The binder covers a surface of the Halobacteriaceae chemotaxis protein CheW made mostly of β-strands, with adjoining loops and a short stretch of helix. Valine and isoleucine side chains lie there among acidic residues and arginines.

Target sequence: MAVTTDEQTAVEDREGVVFRLGDSEYCIDIGHVDEIVERGELTPLPNSAPHFEGVMDLRGETTTIFNPRSYFDVERDGDGGDRILILDQADANVGWVVDGVDRVITFASEHVETQVENGAVEGVLRRDDGFIILVDPTVVEDTTGAN

Starting minibinder, 74 residues: HHHRNYTEEEREILRESMREAREMLREAAEEYGLSEEQQREFLERFRRFMDAVPPNLDLFLLYAKYLLKRIARQ

Folding the sequences together gives this model.
């Protein structure tokens, strides 16, 4: 074996947090993640939008929780998951309820396969064990009508 | 009361994660001139993160890296 010197990889490596919705893996850039918390008590609202799951108190601040399964047309299993991804967004306290957060990945921008059709889906990352769907959460917020 | 009972292997990951995060903090504090308040904020937020997800060294250290960048920007 040769010990490689610490060489910088491609300048445009990205790092993502992988989360699960059902049997599929999704990823967002770590820069979009403010924190991850266990699902607390959610207060659902009557006549809310399909992907709106409820509101949650997080250390005195009201946080709006969306279920991304509705946006990505994934079947709901039970309560919609046990973890909340709190998004790093300037104007909103927003979280996504997911089935789990298990790992991270590092990937090069050129390895994102971008010919996939879907507004919030930036593309896919091919792995030996399947695909990870790369999502841009700012596009999801735009489709909910923030003007 | 959201703390989980950890196995010995998980406790070892938590100890290693905290050791590595403190080393990262020490280096960042020197490089960016972090105040004592910024250093306390990092440790508080990092501990909350470790409480919230299953122990995973790579995930914890990636989060620590980004948290330090965010705090240094302040």
């Amino acid at each position: 074996m040769a010990v490689t010197t610490d060489e910088q990889t491609a300048v445009e490596d990205r790092e993502g947090v992988v989360f699960r919705l059902g049997d599929s893996e999704y990823c967002i850039d770590i820069g979009h993640v403010d924190e991850i918390v266990e699902r607390g008590e959610l207060t659902p609202l009557p006549n809310s939008a399909p992907h709106f799951e409820g509101v949650m108190d997080l250390r005195g601040e009201t946080t709006t929780i969306f279920n991304p399964r509705s946006y990505f047309d994934v079947e709901r299993d039970g309560d919609g998951g046990d973890r909340i991804l709190i998004l790093d967004q300037a104007d909103a306290n927003v979280g996504w309820v997911v089935d789990g957060v298990d790992r991270v990945i590092t990937f090069a921008s050129e390895h994102v396969e971008t010919q996939v059709e879907n507004g919030a889906v930036e593309g896919v990352l091919r792995r030996d064990d399947g695909f990870i769907i790369l999502v841009d959460p700012t596009v999801v917020e735009d489709t909910t009508g923030a003007n | 009361h959201h703390h989980r009972n950890y196995t010995e292997e998980e406790r070892e990951i938590l100890r290693e994660s905290m050791r590595e995060a403190r080393e990262m903090l020490r280096e960042a504090a020197e490089e960016y001139g972090l105040s004592e308040e910024q250093q306390r904020e990092f440790l508080e937020r990092f501990r909350r993160f470790m409480d919230a997800v299953p122990p995973n060294l790579d995930l914890f250290l990636l989060y620590a890296k980004y948290l330090l960048k965010r705090i240094a920007r302040q």

All structures, and all verdicts on whether binding improves, weakens or holds, are computed rather than measured.

The starting binder meets the target through its second and third helices and the loop between them. Its nonpolar side chains rest on target Ile30, Ile36, Val37 and Val104, while its basic ones pair with target Glu15, Asp34, Glu35 and Asp88. Each mutant is made from, and compared with, the best design so far. All substitutions are in the binder.

## Mutant 1

The pair p.His2Asn/p.Arg70Asn is predicted to bind far worse. Binder Arg70, in the third helix, normally forms salt bridges with target Asp34 and Asp88 and a hydrogen bond to the Val33 backbone, whereas binder His2 only grazes target Glu38. The mutant cannot be placed reliably. Loss of the arginine is the likelier cause, although neither substitution is tested alone.

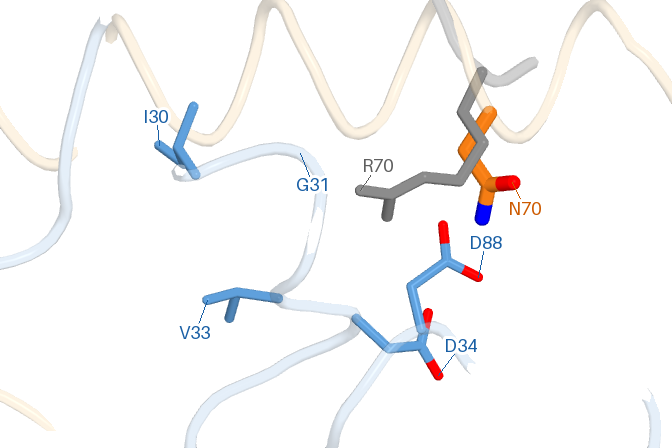
The p.Arg70Asn site, with the old side chain gray, the new one orange, and target residues including Val33, Asp34 and Asp88 blue. These views use one predicted model apiece and draw its polar contacts as dashes; the discussion ignores those that don't recur across predictions.

## Mutant 2

With p.Lys65Leu, predicted binding is much worse. The lysine, on the third helix, forms a salt bridge with target Glu15, and no dependable complex emerges without it. Leucine cannot pair with a carboxylate, which may explain the loss.

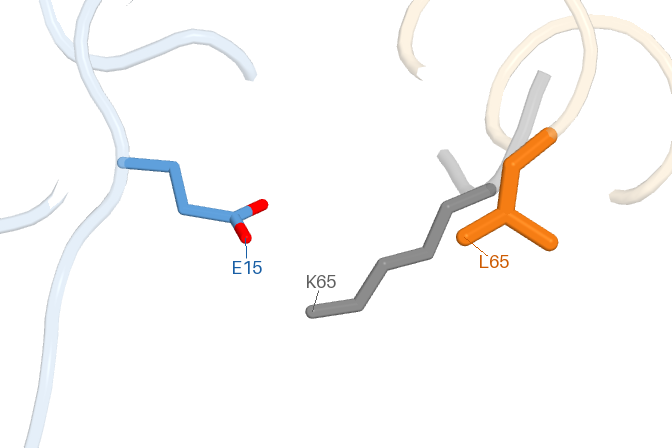
The p.Lys65Leu substitution beside target Glu15.

## Mutant 3

Combining p.Arg48Leu/p.Arg70Glu gives far worse predicted binding. Binder Arg48, in the second helix, pairs with target Glu35 and lies against target Arg59 despite their like charges. The mutant's position is uncertain, but leucine would forfeit that salt bridge, and glutamate at position 70 would face target Asp34 and Asp88. Either change could be harmful.

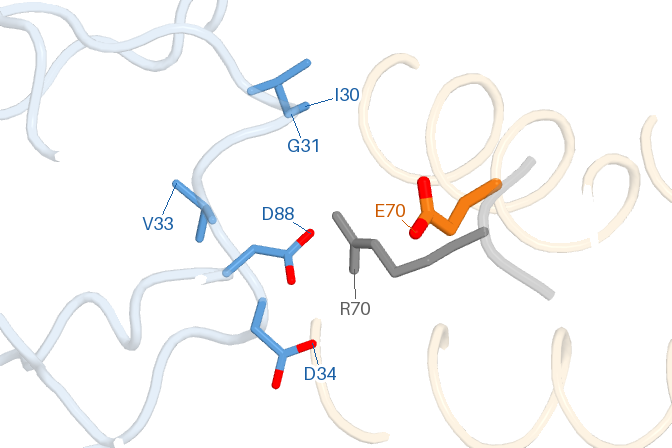
The p.Arg70Glu substitution with target Val33, Asp34 and Asp88.

## Mutant 4

The p.Leu62Ile mutant is predicted to bind better and becomes the best design so far. At this third-helix position, both isomers touch target Glu15, Ile30 and Val104. The β-branched shape may fit more comfortably, but the unchanged partners do not explain the gain.

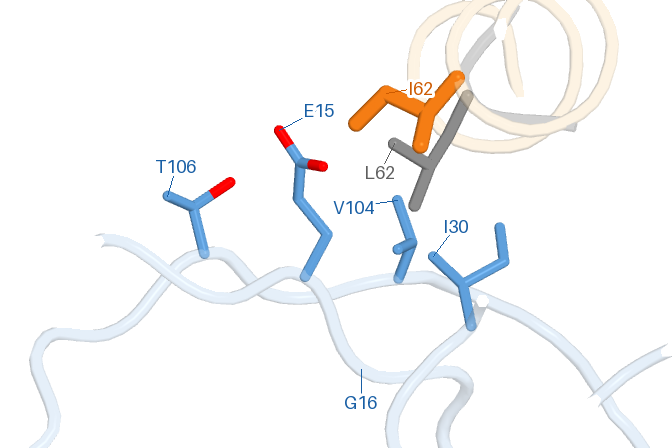
The p.Leu62Ile substitution among target Glu15, Ile30 and Val104.

## Mutant 5

Modelled binding is far worse after p.Lys65Ser, and no trustworthy arrangement of the complex is found. Serine is polar, but too short and uncharged to replace the salt bridge to target Glu15. Taken with the leucine result, this suggests that the position needs lysine's charge and reach.

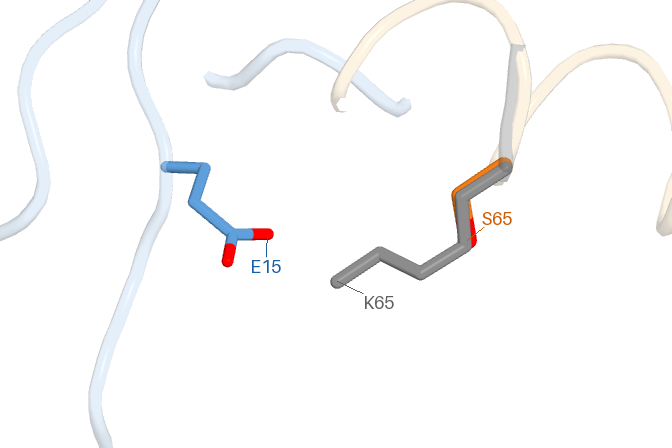
The p.Lys65Ser mutant laid onto the earlier design's pose, near target Glu15.

## Mutant 6

Introducing p.Leu59Phe yields better predicted binding, and the substitution is carried forward with Ile62. Leucine, early in the third helix, touches target Arg103 and Val104. Phenylalanine keeps these partners and reaches target Val17, Ile36, Val101 and Asp102, so its ring probably covers the nonpolar strand surface more fully. Binder Arg70 also gains a hydrogen bond to the target Gly31 backbone.

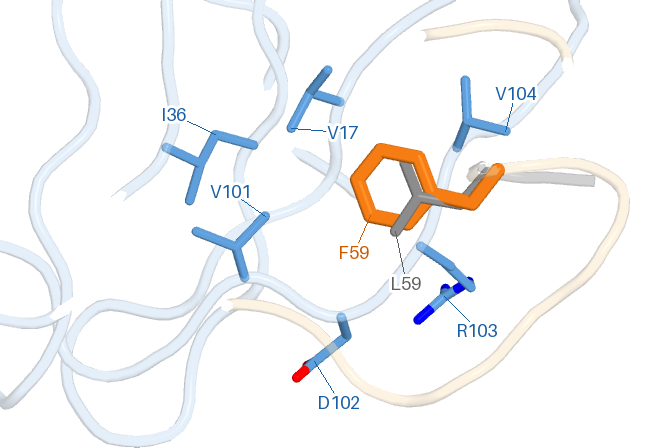
The p.Leu59Phe substitution with target Val17, Ile36 and Val101 through Val104.

## Mutant 7

The p.Ala52Gly substitution is predicted to make binding much worse. Alanine, in the second helix, nestles against target Ile36 and Val37, and its backbone hydrogen-bonds to target Arg83. The mutant has no well-defined placement. Glycine removes the packing methyl group and may also loosen the helix.

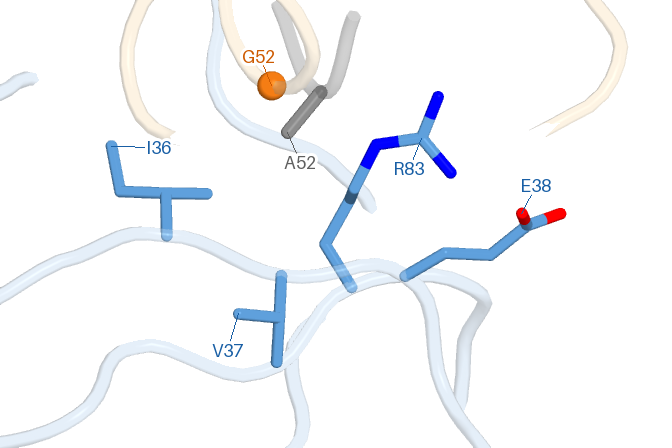
The p.Ala52Gly substitution near target Ile36, Val37 and Arg83.

## Mutant 8

At the same position, p.Ala52Tyr is expected to bind far worse. No reliable model shows where the ring goes, but it may not fit where alanine meets target Ile36 and Val37. The glycine and tyrosine results together suggest a space suited to a methyl group.

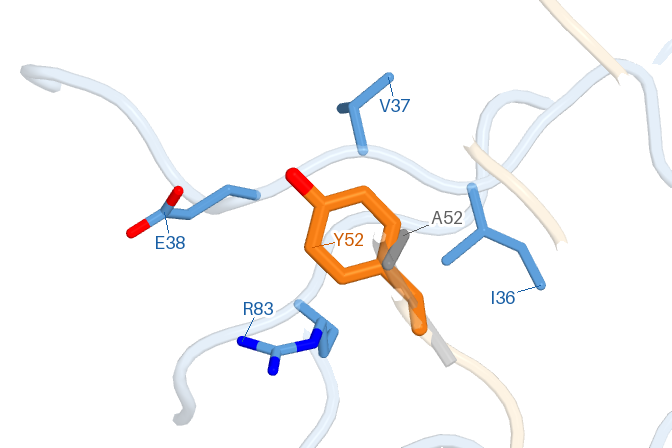
The p.Ala52Tyr substitution near target Ile36, Val37 and Arg83.

## Mutant 9

With p.Arg48Met, the design is predicted to bind worse. Methionine lies against target Val37 and Leu58, giving up the salt bridge to Glu35 and the contact with Arg59. Binder Tyr63 picks up target Ile36, but binder Phe59 loses target Val17, Val101 and Asp102. Relief of the like-charge approach apparently does not repay these losses.

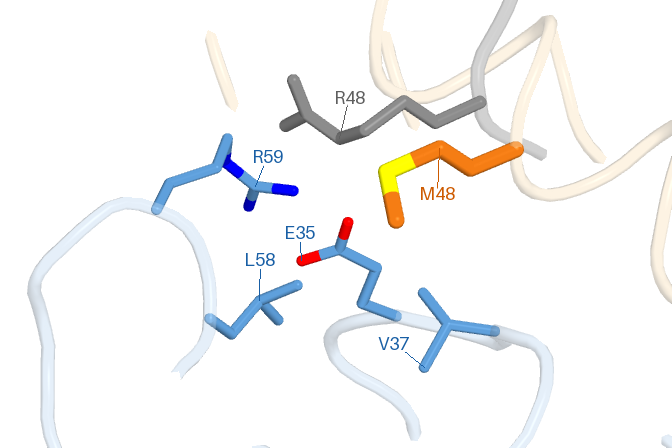
The p.Arg48Met substitution with target Glu35, Val37, Leu58 and Arg59.

## Mutant 10

The double mutant p.Arg48Tyr/p.Asp58Asn is predicted to bind far worse. Tyrosine touches target Val37 and Arg59 but cannot make the salt bridge to Glu35, while position 58 loses its faint contact with target Val104. Binder Glu44 now meets target Arg59, and binder Phe59 leaves target Val17. The missing charge pair plausibly contributes, though the substitutions cannot be separated.

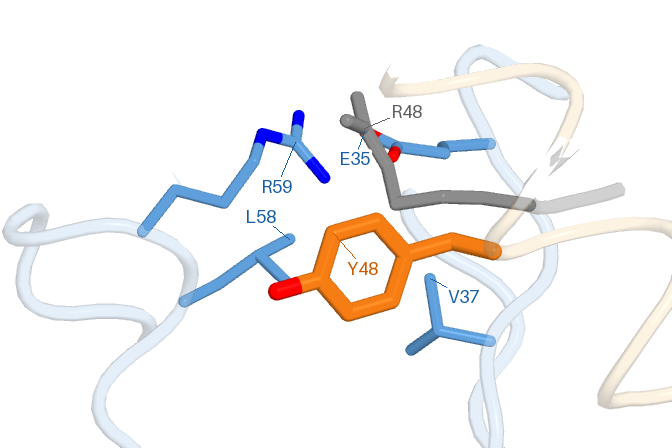
The p.Arg48Tyr substitution with target Glu35, Val37, Leu58 and Arg59.

## Mutant 11

Computed binding is much worse for p.Arg48Asp, whose bound geometry remains unresolved. Aspartate might in principle attract target Arg59, but it replaces the partner of target Glu35 with a like charge. Every mutant so far at this position is consistent with a need for that salt bridge.

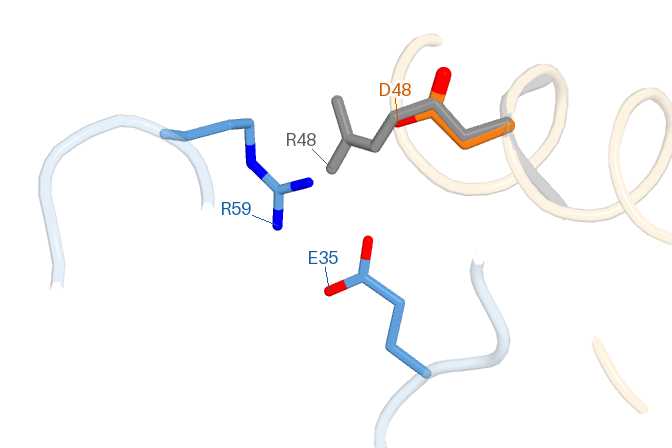
The p.Arg48Asp mutant laid onto the earlier design's pose, beside target Glu35 and Arg59.

## Mutant 12

Together, p.Ile62Ala/p.Tyr66His give better predicted binding, and both join Phe59 in the best design so far. Alanine keeps isoleucine's contact with target Val104 but not Glu15. Histidine, a helical turn away, stays on target Ile30 without tyrosine's hydrogen bond to Glu15. Binder Arg70 trades a backbone hydrogen bond at target Gly31 for one at Asp34. Smaller side chains may let the helix settle differently, but neither substitution can be credited alone.

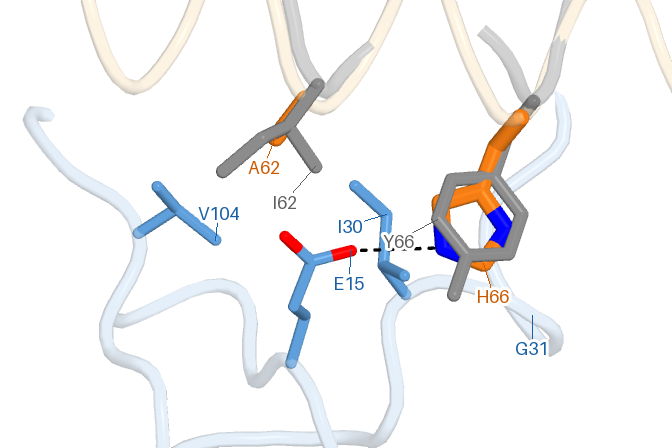
The p.Ile62Ala/p.Tyr66His substitutions with target Glu15, Ile30, Gly31 and Val104.

## Mutant 13

The p.Val53Thr mutant is predicted to bind worse. Valine, in the loop between the contacting helices, rests on target Ile36, whereas threonine only brushes Ile36 and Val101. Since the two are similar in shape, exchanging a methyl for a hydroxyl probably weakens a hydrophobic contact.

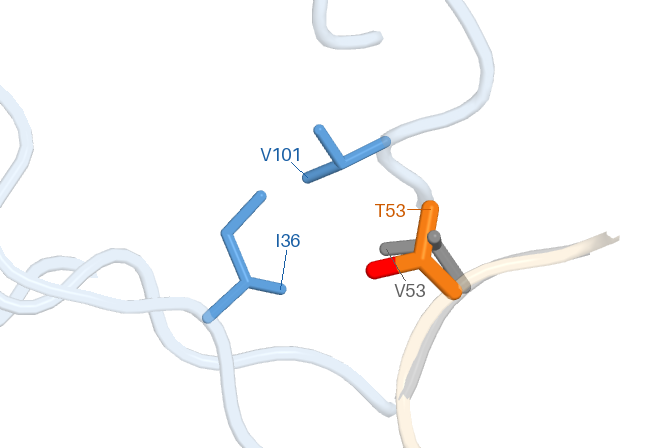
The p.Val53Thr substitution beside target Ile36 and Val101.

## Mutant 14

After p.Phe59Arg, predicted binding is far worse, and no convincing complex forms in the model. The phenylalanine ring spans target Val17 and Val101 through Val104. Arginine would put a charge among these valines and near target Arg103, which is probably unfavorable despite the neighboring Asp102.

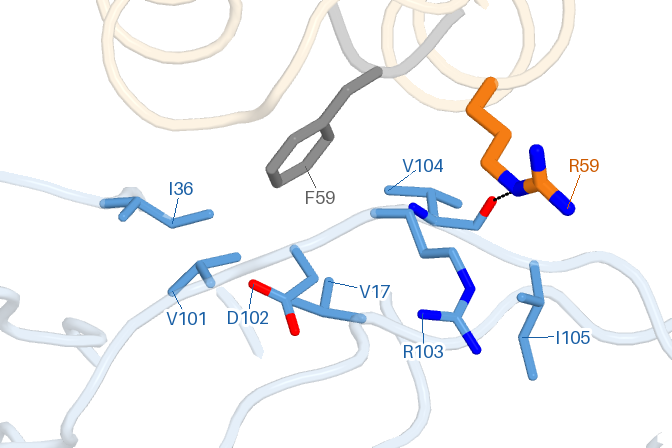
The p.Phe59Arg substitution with target Val17, Ile36 and Val101 through Ile105.

## Mutant 15

The design carrying p.Ala62Trp is predicted to bind much worse. Tryptophan adds target Val17 and Ile30 to alanine's contact with Val104. However, binder Arg48 parts from target Glu35 and Arg59, and binder Val53 leaves target Ile36. Binder Arg45 instead pairs with target Glu35, close to the like charge of Arg59. The bulky ring seems to gain local contact by disturbing the rest of the interface.

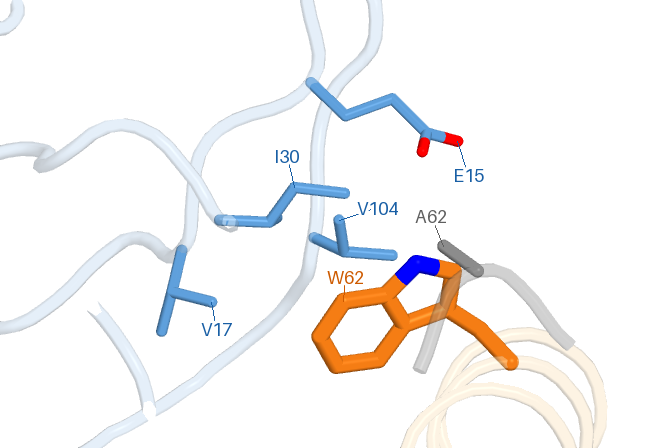
The p.Ala62Trp substitution among target Glu15, Val17, Ile30 and Val104.

## Mutant 16

Predicted binding is essentially unchanged by p.His1Arg, which is not carried forward. The terminal histidine skims target Glu38, and arginine makes only glancing contact with Glu38 and Arg83. This end of the binder appears to contribute little.

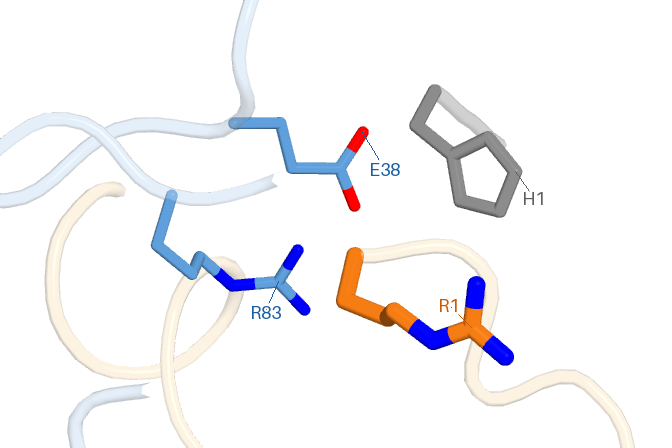
The p.His1Arg site near target Glu38 and Arg83, with the old binder laid onto the new pose.

## Mutant 17

For p.Phe49Tyr/p.Ala52Gly, the prediction is far worse binding, with no secure placement. Binder Phe49 and Ala52 both ordinarily lean on target Ile36. Glycine alone is already strongly unfavorable in an earlier design, so the effect of tyrosine's added hydroxyl remains unknown.

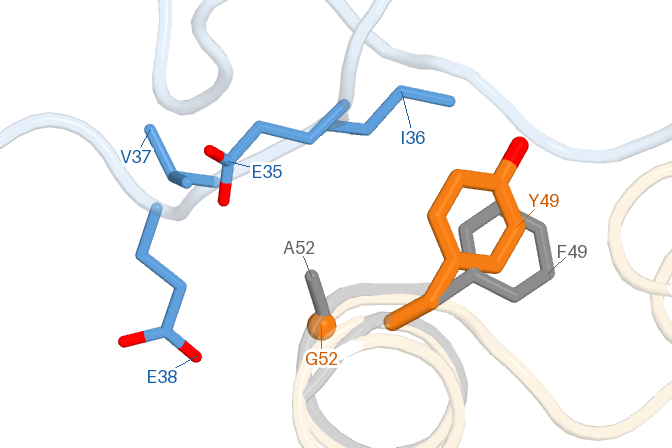
The p.Phe49Tyr/p.Ala52Gly mutant laid onto the earlier design's pose, with target Glu35 through Glu38.

## Mutant 18

The p.Phe59Met mutant is predicted to bind worse. Methionine retains contact with target Asp102, Arg103 and Val104 but misses Val17 and Val101. Like leucine, it is hydrophobic yet seems to lack the breadth of the aromatic ring.

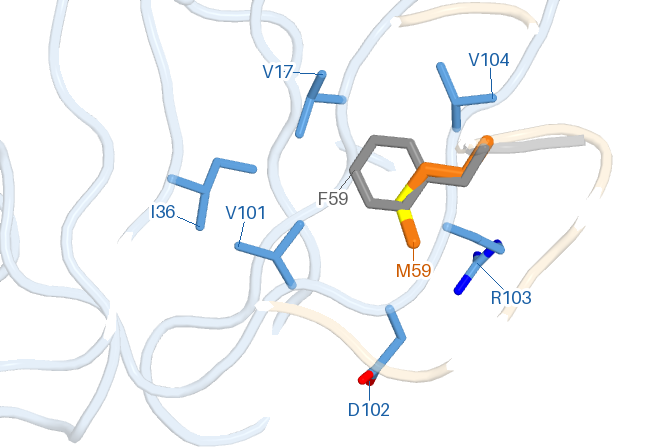
The p.Phe59Met substitution with target Val17, Ile36 and Val101 through Val104.

## The resulting design and the target's preferences

The best design overall is mutant 12, which differs from the start by p.Leu59Phe/p.Leu62Ala/p.Tyr66His. It is predicted to bind far better than the starting design, and its interface is modelled with confidence.

Final sequence: HHHRNYTEEEREILRESMREAREMLREAAEEYGLSEEQQREFLERFRRFMDAVPPNLDFFLAYAKHLLKRIARQ

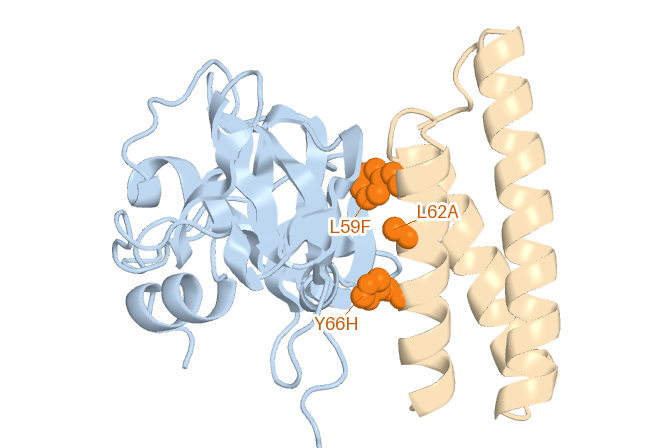
The whole final complex, with the target pale blue, the binder pale orange, and the side chains that differ from the start as orange spheres.

The predictions favor a hydrophobic center with carefully sized side chains. Phenylalanine at binder position 59 covers target Val17, Val101 and Val104, and outperforms leucine, methionine and arginine. Around target Ile36, the preference is for alanine at position 52 and nonpolar valine at 53, alongside binder Phe49, whose role is not isolated. Binder Ala62 and His66 are favored as a pair, against target Val104 and Ile30.

Around this center, the predictions favor long, basic side chains facing the target's acids: binder Arg48 with Glu35, and Lys65 with Glu15. Binder Arg70 probably serves likewise at target Asp34, although it is changed only in double mutants. Binder Arg45 and Tyr63 also engage Asp34 but are untested. The changes to avoid, on these predictions, are neutralizing or reversing the paired charges, adding polarity at 53 or charge at 59, placing glycine at 52, and forcing large aromatic rings into 52 or 62.